Nanobody recognition of a Paenibacillus NodB homology domain

The target is a NodB homology domain-containing protein from Paenibacillus.

Target sequence: MTNAFYRDQVAVLMYHHVHATDEGGITITPQLFKEQISHLQKLGYHFISLHQFKHYLNGSHIPHNAVLLTFDDGYESVYENVYPFLKQQHIPMVNFIMTETLPQVPHLPPTMTTQQLSIMSKETDLVENQSHTDALHHKTNNDDPDGDAYFTSKLPTSNGTIETDEQYHTRIVDDAKRSREQLHPVNKHAVDVVAYPFGIYTDTAIQYYQEGGFKYGFTIVETMATRQADLMKIPRINAGSPWITPGDLHDIIQSKIVS

Starting nanobody, numbered sequentially along its chain: QVQLQESGGGTVQPGGSLKLSCSAAPERIKFLQGMGWFRQAPGQEREFVAGIFLLFGFTYYADSVKGRFTISRDNAMNAVYLQMNSVKAEDTAVYYCAAAPNLAHVKDEEKMDYWGQGTQVTVSS

This is the structural model for those sequences.
């Protein structure tokens, strides 16, 4: 018997690193992740694809208890520890890839290669490889939590001045285009979905990313996604922290249901 | 609703140290995005002291306490602490814990949904 906790809304779950070593609040162990997913399956949650989610946002029906799984930053641990499990379970997933990392390897934690993305895209229809921008997952001062984010701020130029409005506009639109170009060969569907670096955005930055071809944007504002959502400001619920037990995840989703 | 409880307040000499604690029911701290400390001295408006964005572990401090106070959380996410070092007379205030289940930025008093009752800190020679 399937329990109907909610209808006409989607719990979009956010994960980052899935790894055995404790690496803070964005890391969940592979065992805990698998226990979370199995618990949700037992309770009657319905895992949907990005394709189904887009159709829902555009007027189609969605199963009750709908869940969309998303993974930020493109960590190799997701390829190693998540993809095989979700593939075996026939569960869809969305990767948000920092495409500047694809030409080269050096990132800590390690990120997926173009070959790994290609393997997933060719082996199954369950995986979407979408954008976490190309080179905008940075701040001008990484040691200052209030440091200006590349996505939303005019940056210093080589001349010792700050970017003009036109320079900023061009940098963001070009970033969007590069991200789509790099992901096109490793994704079967259009590359038109972005998750914003650090969850930091402005209406201007969003507009420029739309000029580069993006139609959906994911945030970190924690609530359920409904068809009334701004398509460029789709909310997500954090599930990828080591203190979130399987029962906690269920209770968190329940607490976010909109009436 | 989230129930917040402060502890650790008291009297401390100038230059001394004090550790404040803020707890919620263990099952409920897991629903929060941010927690912070605010303070109010007699006759003053309540002001931000320190905050932590729980997902990324980012910490924020008012300029008046930078380098002296440290906000932290326990590994089980049962409590958030404010370690107060090198305290000064102007740190005398009632310290309030606040929390936001959906707030990305912890500096904004108006966006805090839950508040504790406050704990008195008195710095006296």
């Amino acid at each position: 018997m399937t329990n109907a906790f909610y209808r006409d809304q989607v719990a979009v779950l956010m994960y980052h690193h899935v790894h055995a070593t404790d690496e803070g609040g964005i890391t969940i162990t592979p065992q805990l992740f698998k226990e979370q997913i199995s618990h949700l399956q037992k309770l009657g949650y319905h895992f949907i694809s990005l394709h189904q989610f887009k159709h829902y946002l555009n007027g189609s029906h969605i199963p009750h208890n709908a869940v969309l799984l998303t993974f930020d930053d493109g960590y190799e641990s997701v390829y190693e520890n998540v993809y095989p499990f979700l593939k075996q379970q026939h569960i869809p997933m969305v990767n948000f890839i920092m495409t500047e990392t694809l030409p080269q390897v050096p990132h800590l934690p390690p990120t997926m290669t173009t070959q790994q993305l290609s393997i997933m895209s060719k082996e199954t229809d369950l995986v979407e490889n979408q954008s976490h921008t190309d080179a905008l997952h940075h701040k001008t001062n990484n040691d200052d939590p209030d440091g200006d984010a590349y996505f939303t701020s005019k940056l210093p130029t080589s001349n010792g001045t700050i970017e003009t409005d036109e320079q900023y506009h061009t940098r963001i639109v070009d970033d969007a285009k590069r991200s789509r170009e790099q992901l096109h060969p490793v994704n079967k569907h259009a590359v038109d979905v972005v998750a914003y670096p650090f969850g930091i955005y402005t209406d201007t930055a969003i507009q420029y990313y739309q000029e580069g071809g993006f139609k959906y944007g994911f945030t970190i504002v924690e609530t359920m996604a409904t068809r009334q959502a701004d398509l460029m400001k789709i909310p997500r619920i954090n599930a990828g922290s080591p203190w979130i037990t399987p029962g906690d995840l269920h209770d968190i989703i329940q607490s976010k249901i909109v009436s | 609703q989230v129930q917040l409880q402060e502890s650790g307040g008291g009297t401390v000499q100038p230059g001394g140290s004090l550790k404040l604690s803020c707890s919620a029911a263990p099952e409920r701290i897991k629903f929060l995005q941010g927690m912070g400390w605010f303070r109010q001295a007699p006759g003053q408006e309540r002001e931000f002291v320190a905050g932590i964005f729980l997902l990324f572990g980012f910490t924020y401090y008012a300029d008046s306490v930078k380098g002296r106070f440290t906000i932290s959380r326990d590994n089980a996410m049962n409590a958030v602490y404010l370690q107060m070092n090198s305290v000064k007379a102007e740190d005398t205030a009632v310290y309030y814990c606040a929390a936001a289940p959906n707030l990305a930025h912890v500096k904004d008093e108006e966006k805090m949904d839950y508040w504790g009752q406050g704990t008195q800190v008195t710095v006296s020679s």

All structures and outcomes here are computed predictions, not measurements of binding.

1. The first trial changes the nanobody's Phe53 to His, Leu55 to Ala and Phe56 to Tyr in CDR2, and Asn102 to Tyr in CDR3. On the target, Phe53 rests against Ile220, Leu55 against Ile26 and Asn238, and Phe56 against Ile26, while Asn102 only grazes the surface. The variant is a poorer predicted binder than the starting design, which remains the running best. No reliable pose emerges, though lost hydrophobic contact in CDR2 is a plausible cause.

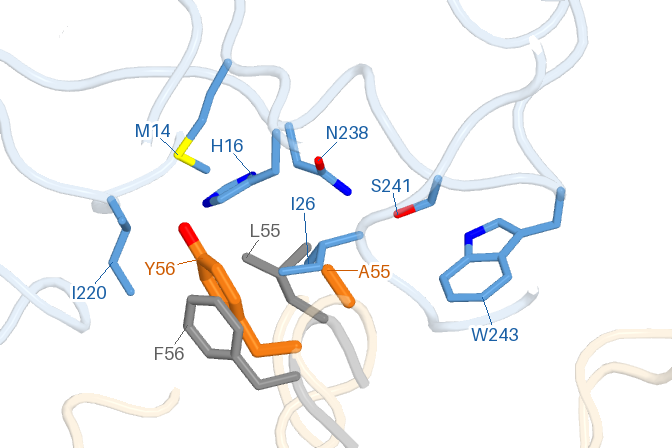
Phe56 to Tyr and Leu55 to Ala near the target's His16, Ile26 and Asn238, with old side chains gray, new ones orange and target residues blue. The close-ups each come from a single predicted structure, whose polar contacts are dashed; the text goes by what most predictions agree on, which may be fewer bonds.

2. The edits are Lys30 to Glu, Phe58 to Ile, Tyr60 to Phe and Asn102 to Thr. Lys30, in CDR1, lies against the target's Trp243 and forms a salt bridge with its Asp248. Tyr60 touches the target's Pro145, and the other two make marginal contact. Predicted affinity decreases, and the set is dropped. The pose is uncertain, but Glu30 may be repelled by Asp248.

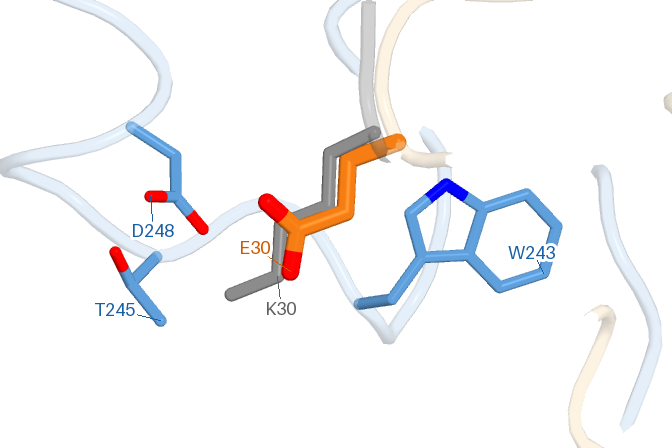
Lys30 to Glu beside the target's Trp243 and Asp248.

3. This trial pairs Lys30 to Pro, removing that salt bridge, with Leu54 to Phe, at a CDR2 position that just reaches the target's Trp243. The result ranks far better and becomes the running best. Both new residues lie against Trp243, and the nanobody's Arg28 gains a hydrogen bond to its backbone, while Leu55 leaves the target's Asn238. Two rings meeting a broad indole probably bury more nonpolar surface, although their contributions cannot be separated.

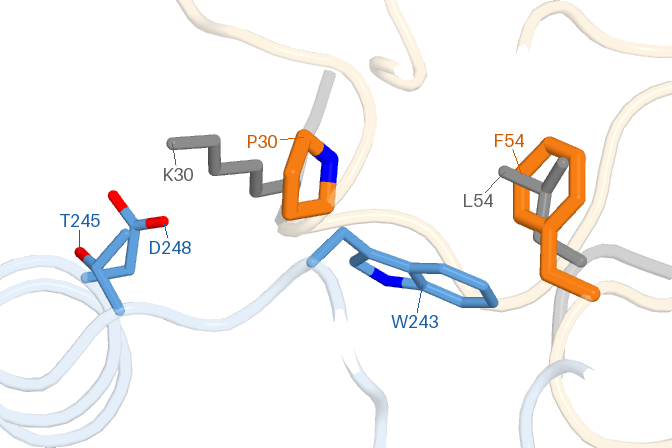
Lys30 to Pro and Leu54 to Phe around the target's Trp243 and Asp248.

4. Next come Arg28 to Gln, Leu55 to Ser and Asn102 to Ser. Arg28 bonds to the target's Trp243 backbone and Asp248 carboxylate, Leu55 now sits against the target's His16 and Ile26, and Asn102 remains peripheral. The combination is expected to reduce affinity greatly and is discarded. Without a dependable pose the cause is unclear, but a small polar serine probably replaces little of the leucine's packing.

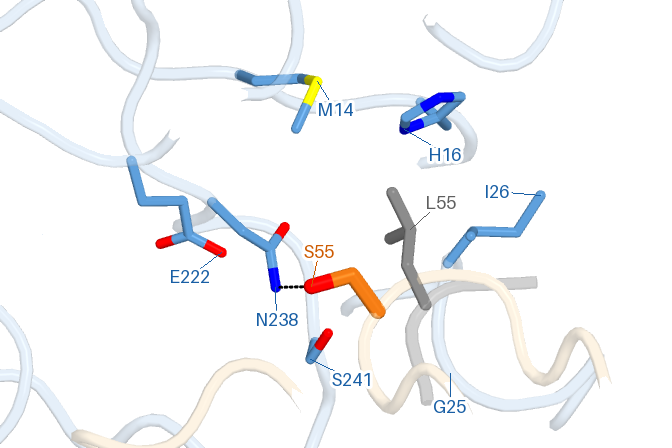
Leu55 to Ser near the target's His16 and Ile26.

5. The edits are Leu55 to Glu, Phe56 to Tyr and Pro101 to Gly. Leu55 covers the target's His16 and Ile26, Phe56 meets its Ile26 and Phe198, and Pro101 brushes its Lys256. This variant is a much poorer predicted binder, so the running best stands. Its placement is uncertain. Burying a carboxylate beside Ile26 could be costly, and glycine may loosen CDR3.

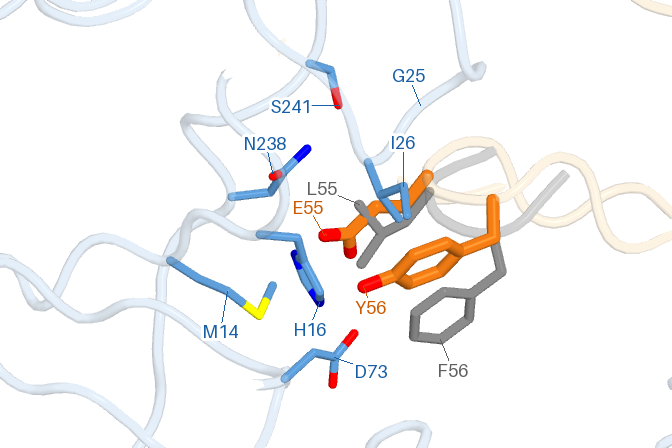
Phe56 to Tyr and Leu55 to Glu near the target's His16 and Ile26, with the variant laid onto the earlier design's pose.

6. Gly57 to Asp in CDR2 accompanies Ala100 to Met, Leu103 to Val and Met112 to Tyr in CDR3. None of the old residues has a lasting contact with the target. Predicted affinity increases, and all four edits are carried forward. Asp57 hydrogen-bonds to the backbone of the target's Gly25, and Val103 settles against its Ile220. Met100 and Tyr112 make no lasting contact, and the nanobody's Gln33 loses its bond to the Ile220 backbone. The two added contacts may explain the gain, since glycine leaves its backbone accessible and valine suits an aliphatic neighbor.

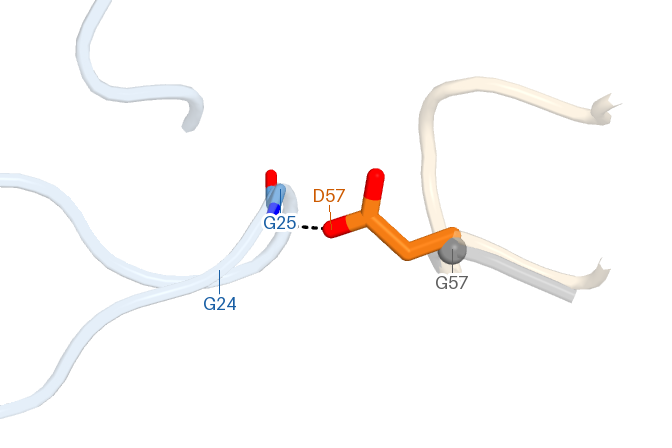
Gly57 to Asp beside the target's Gly24 and Gly25.

7. This trial combines Arg28 to Lys, Phe54 to Val, Leu55 to Phe and Phe58 to Tyr. On the target, the old residues engage, respectively, Asp248, Trp243, His16 with Ile26, and Pro145 with Phe198. The set is predicted to be highly damaging and is not kept. No trustworthy pose results. Valine may be too short to reach Trp243, and a rigid ring may fit poorly where Leu55 sat.

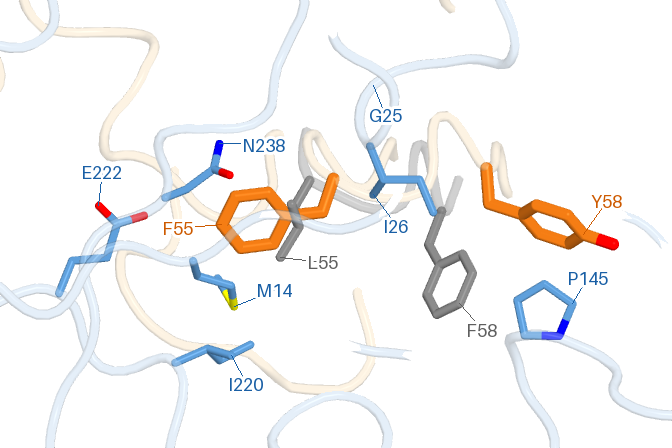
Leu55 to Phe and Phe58 to Tyr among the target's Ile26, Pro145 and Ile220.

8. The edits are Phe58 to Asp, His105 to Ser and Lys107 to Arg. Phe58 touches the target's Pro145 and Phe198, His105 has no regular partner, and Lys107, in CDR3, forms a salt bridge with the target's Asp146. The changes are predicted to be tolerated, with no clear gain, and the running best is unchanged. Arg107 preserves the salt bridge, while Asp58 keeps Pro145 but loses Phe198. The ring at 58 therefore seems dispensable in this combination.

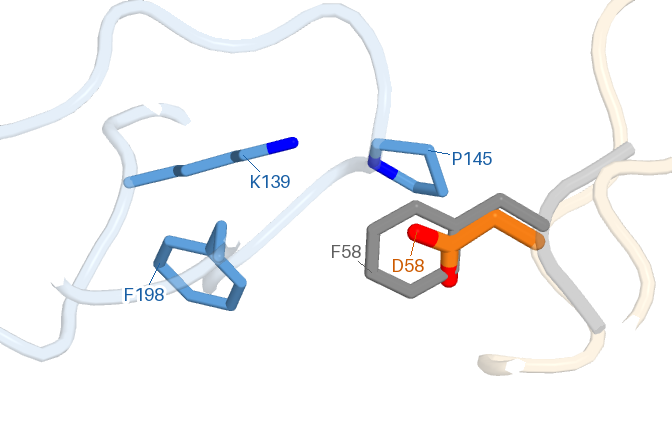
Phe58 to Asp near the target's Lys139, Pro145 and Phe198.

9. Arg28 to Leu, Phe56 to Tyr and Glu109 to Arg are tried together. Arg28 pairs with the target's Asp248, Phe56 lies against its Ile26 and Phe198, and Glu109 has no stable contact. The variant is a better predicted binder and takes over as the running best. Tyr56 keeps both partners, while Leu28 and Arg109 hold none. In CDR1, Ile29 now meets the target's Trp243, and Pro30 meets its Asp248 and Ile252. This repacking may outweigh the lost salt bridge. It also appears that Tyr56 alone does not account for trials 1 and 5.

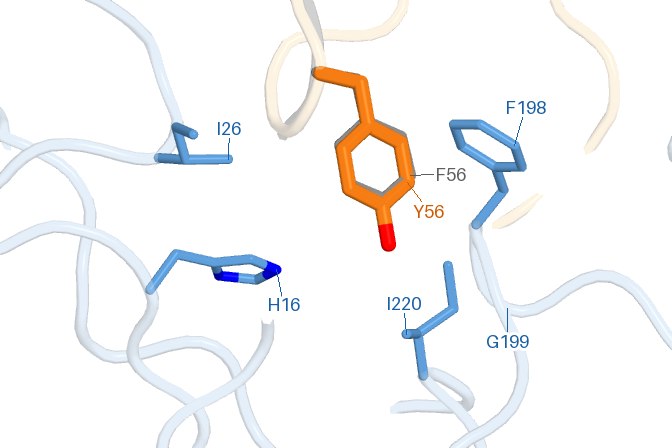
Phe56 to Tyr near the target's His16, Ile26 and Phe198.

10. The edits are Phe58 to Met, at the target's Pro145 and Phe198, and Val103 to Leu, at its Ile220. Predicted affinity decreases sharply, and neither is retained. Met58 keeps only Phe198, and Leu103 still touches Ile220. The nanobody's Tyr56 gains a hydrogen bond to the target's His16, but Phe53 loses Ile220, Tyr60 loses Asp146, and Leu55 loses a backbone hydrogen bond with Ile26. The longer leucine may crowd Phe53 and shift CDR2.

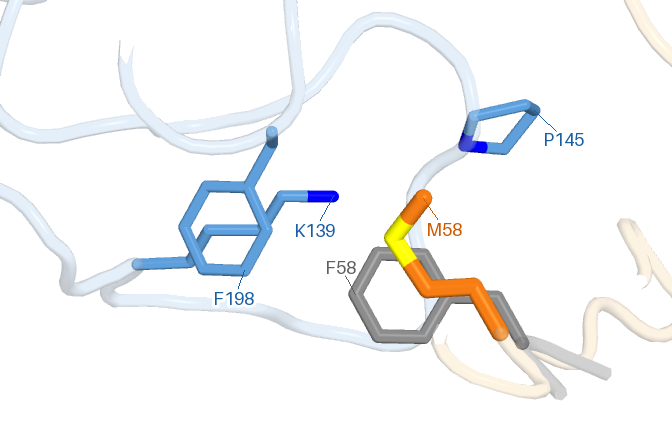
Phe58 to Met near the target's Pro145 and Phe198.

11. Phe31 to Leu is paired with Phe53 to Trp. Phe31, in CDR1, rests on the target's helical Asp251 and Ile252, and Phe53 on its Ile220. The pair ranks much worse and is set aside. Leu31 scarcely reaches Ile252, and although Trp53 stays on Ile220, the nanobody's Val103 loses that contact. Leucine probably covers too little of the helix, while tryptophan may take up too much room.

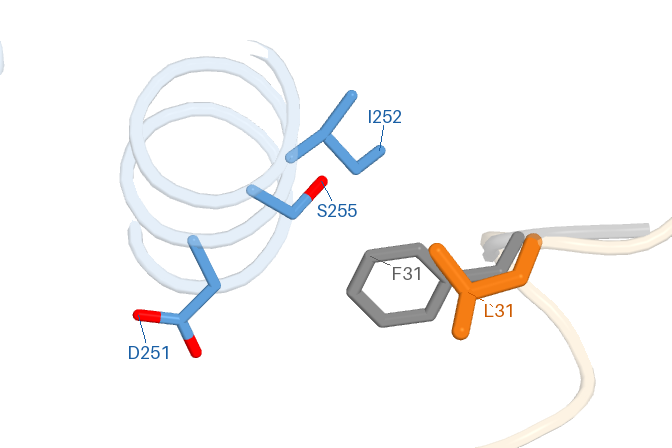
Phe31 to Leu beside the target's Asp251, Ile252 and Ser255.

12. The edits are Pro30 to Asn, Tyr56 to Phe, Thr59 to Trp and Tyr60 to Ile. On the target, Pro30 contacts Asp248 and Ile252, Tyr56 contacts Ile26 and Phe198, Thr59 skims Pro145, and Tyr60 covers Pro145 and Asp146. Together they are expected to reduce affinity substantially, leaving the running best in place. No credible pose is found. Because Phe56 served in earlier running bests, the other three edits are likelier causes.

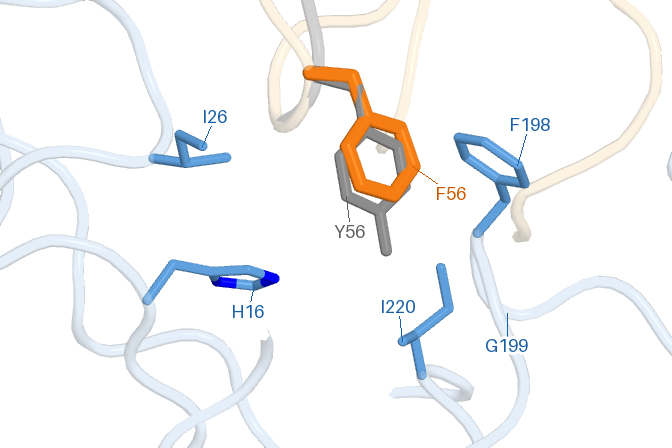
Tyr56 to Phe near the target's Ile26 and Phe198.

13. This trial makes Gln33 to Asn, Phe53 to Thr, Asn102 to Asp and His105 to Ser. Gln33 hydrogen-bonds to the target's Glu222 and Phe53 leans on its Ile220, while the others lack steady partners. The variant is a far poorer predicted binder and is dropped. Asn33 keeps the bond, Asp102 gains a salt bridge to the target's Lys256, and the Tyr56 bond to His16 reappears. However, Thr53 loses Ile220, and the nanobody's Pro30, Asp57 and Tyr60 each lose a contact. The added polar contacts apparently cannot offset these losses.

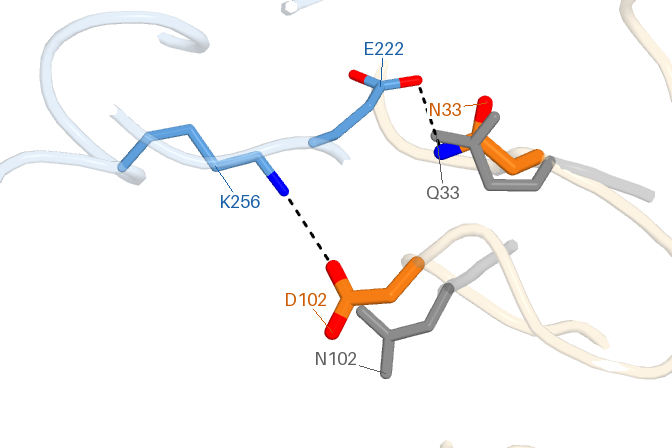
Gln33 to Asn and Asn102 to Asp with the target's Glu222 and Lys256.

14. The edits are Gly34 to Ser, Phe58 to Asp and Met100 to Gln. Only Phe58 consistently touches the target, at Pro145 and Phe198. Predicted affinity decreases, so the running best is retained. Asp58 again keeps only Pro145, and Ser34 and Gln100 have no lasting partners. Since Asp58 is tolerated in trial 8, the contacts do not explain this result, and effects within the nanobody are possible.

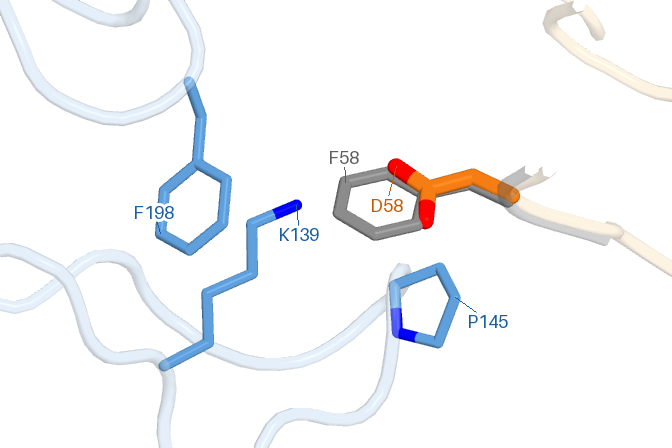
Phe58 to Asp beside the target's Pro145 and Phe198.

15. Pro30 to Tyr, at the target's Asp248 and Ile252, is combined with Phe54 to Ile, at its Trp243. The pair is predicted to be very damaging and is not adopted. Tyr30 keeps both partners and hydrogen-bonds to Asp248, and the nanobody's Gln33, Tyr56 and Tyr60 also gain hydrogen bonds. Yet Ile54 and Ile29 lose Trp243, Phe31 loses the target's Asp251, and Phe58 loses its Pro145. Packing, especially around the indole, seems to matter more than these extra bonds.

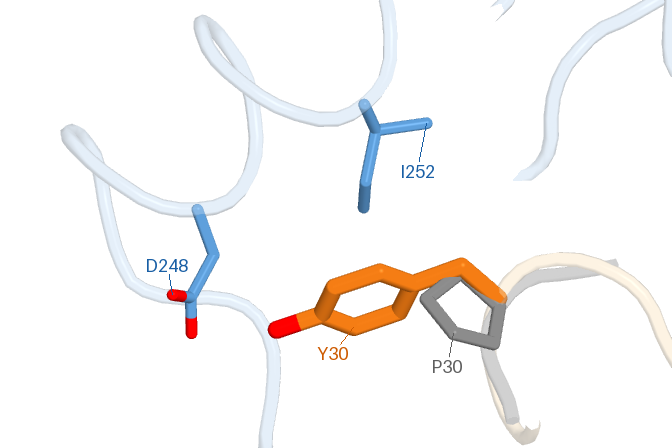
Pro30 to Tyr at the target's Asp248 and Ile252, with the old binder laid onto the new pose.

16. The edits are Phe31 to Arg, at the target's Asp251 and Ile252, and Tyr60 to Trp, at its Pro145 and Asp146. This variant ranks worse and is discarded. Trp60 keeps Pro145 and hydrogen-bonds to Asp146, but Arg31 finds no stable partner despite the nearby acid. The nanobody's Pro30 also loses Ile252, and Phe53 loses Ile220. As in trial 11, the helix probably prefers a phenyl ring.

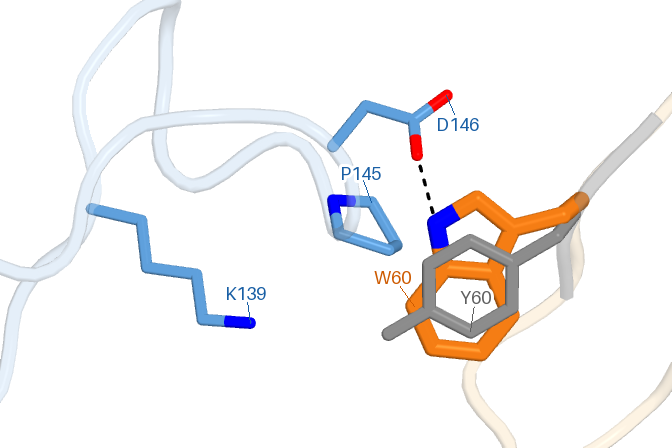
Tyr60 to Trp near the target's Lys139, Pro145 and Asp146.

The best design overall carries the edits of trials 3, 6 and 9. It has a confidently modelled interface and is a far better predicted binder than the starting nanobody.

Final sequence: QVQLQESGGGTVQPGGSLKLSCSAAPELIPFLQGMGWFRQAPGQEREFVAGIFFLYDFTYYADSVKGRFTISRDNAMNAVYLQMNSVKAEDTAVYYCAAMPNVAHVKDREKYDYWGQGTQVTVSS

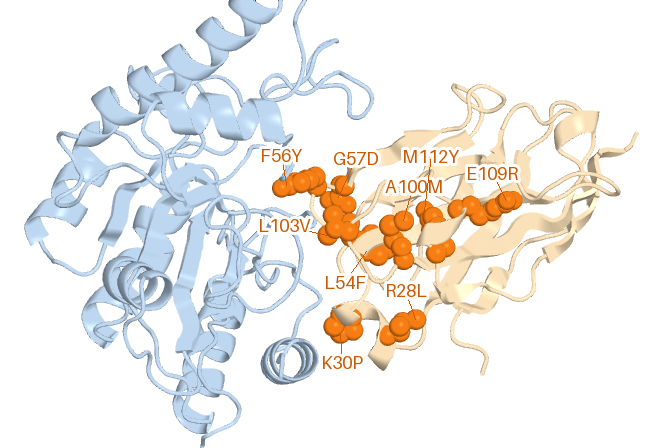
The whole final complex, with the target pale blue, the nanobody pale orange and side chains that differ from the start as orange spheres.

The predictions favor well-fitted nonpolar side chains across this target's loops and neighboring helix. The target's Trp243 is met by the nanobody's Ile29 and Phe54, with framework Arg73 and Met77. Its helix around Ile252 suits Pro30 and Phe31, and its Ile220 suits Phe53 beside a compact Val103. Around the target's His16, Ile26 and Phe198, the preference is for leucine at nanobody position 55 and an aromatic ring at 56. Its Pro145 is covered by Tyr60 and the more replaceable Phe58.

Polar contacts supplement this packing: the nanobody's Gln33 bonds to the target's Glu222, Asp57 to its Gly25 backbone, and Lys66 and Lys107 to its Asp146. The predictions disfavor replacing Phe31, Phe53 or Leu55, shrinking Phe54, and trading packing for extra hydrogen bonds or salt bridges. Every trial combines edits, so these preferences remain inferences.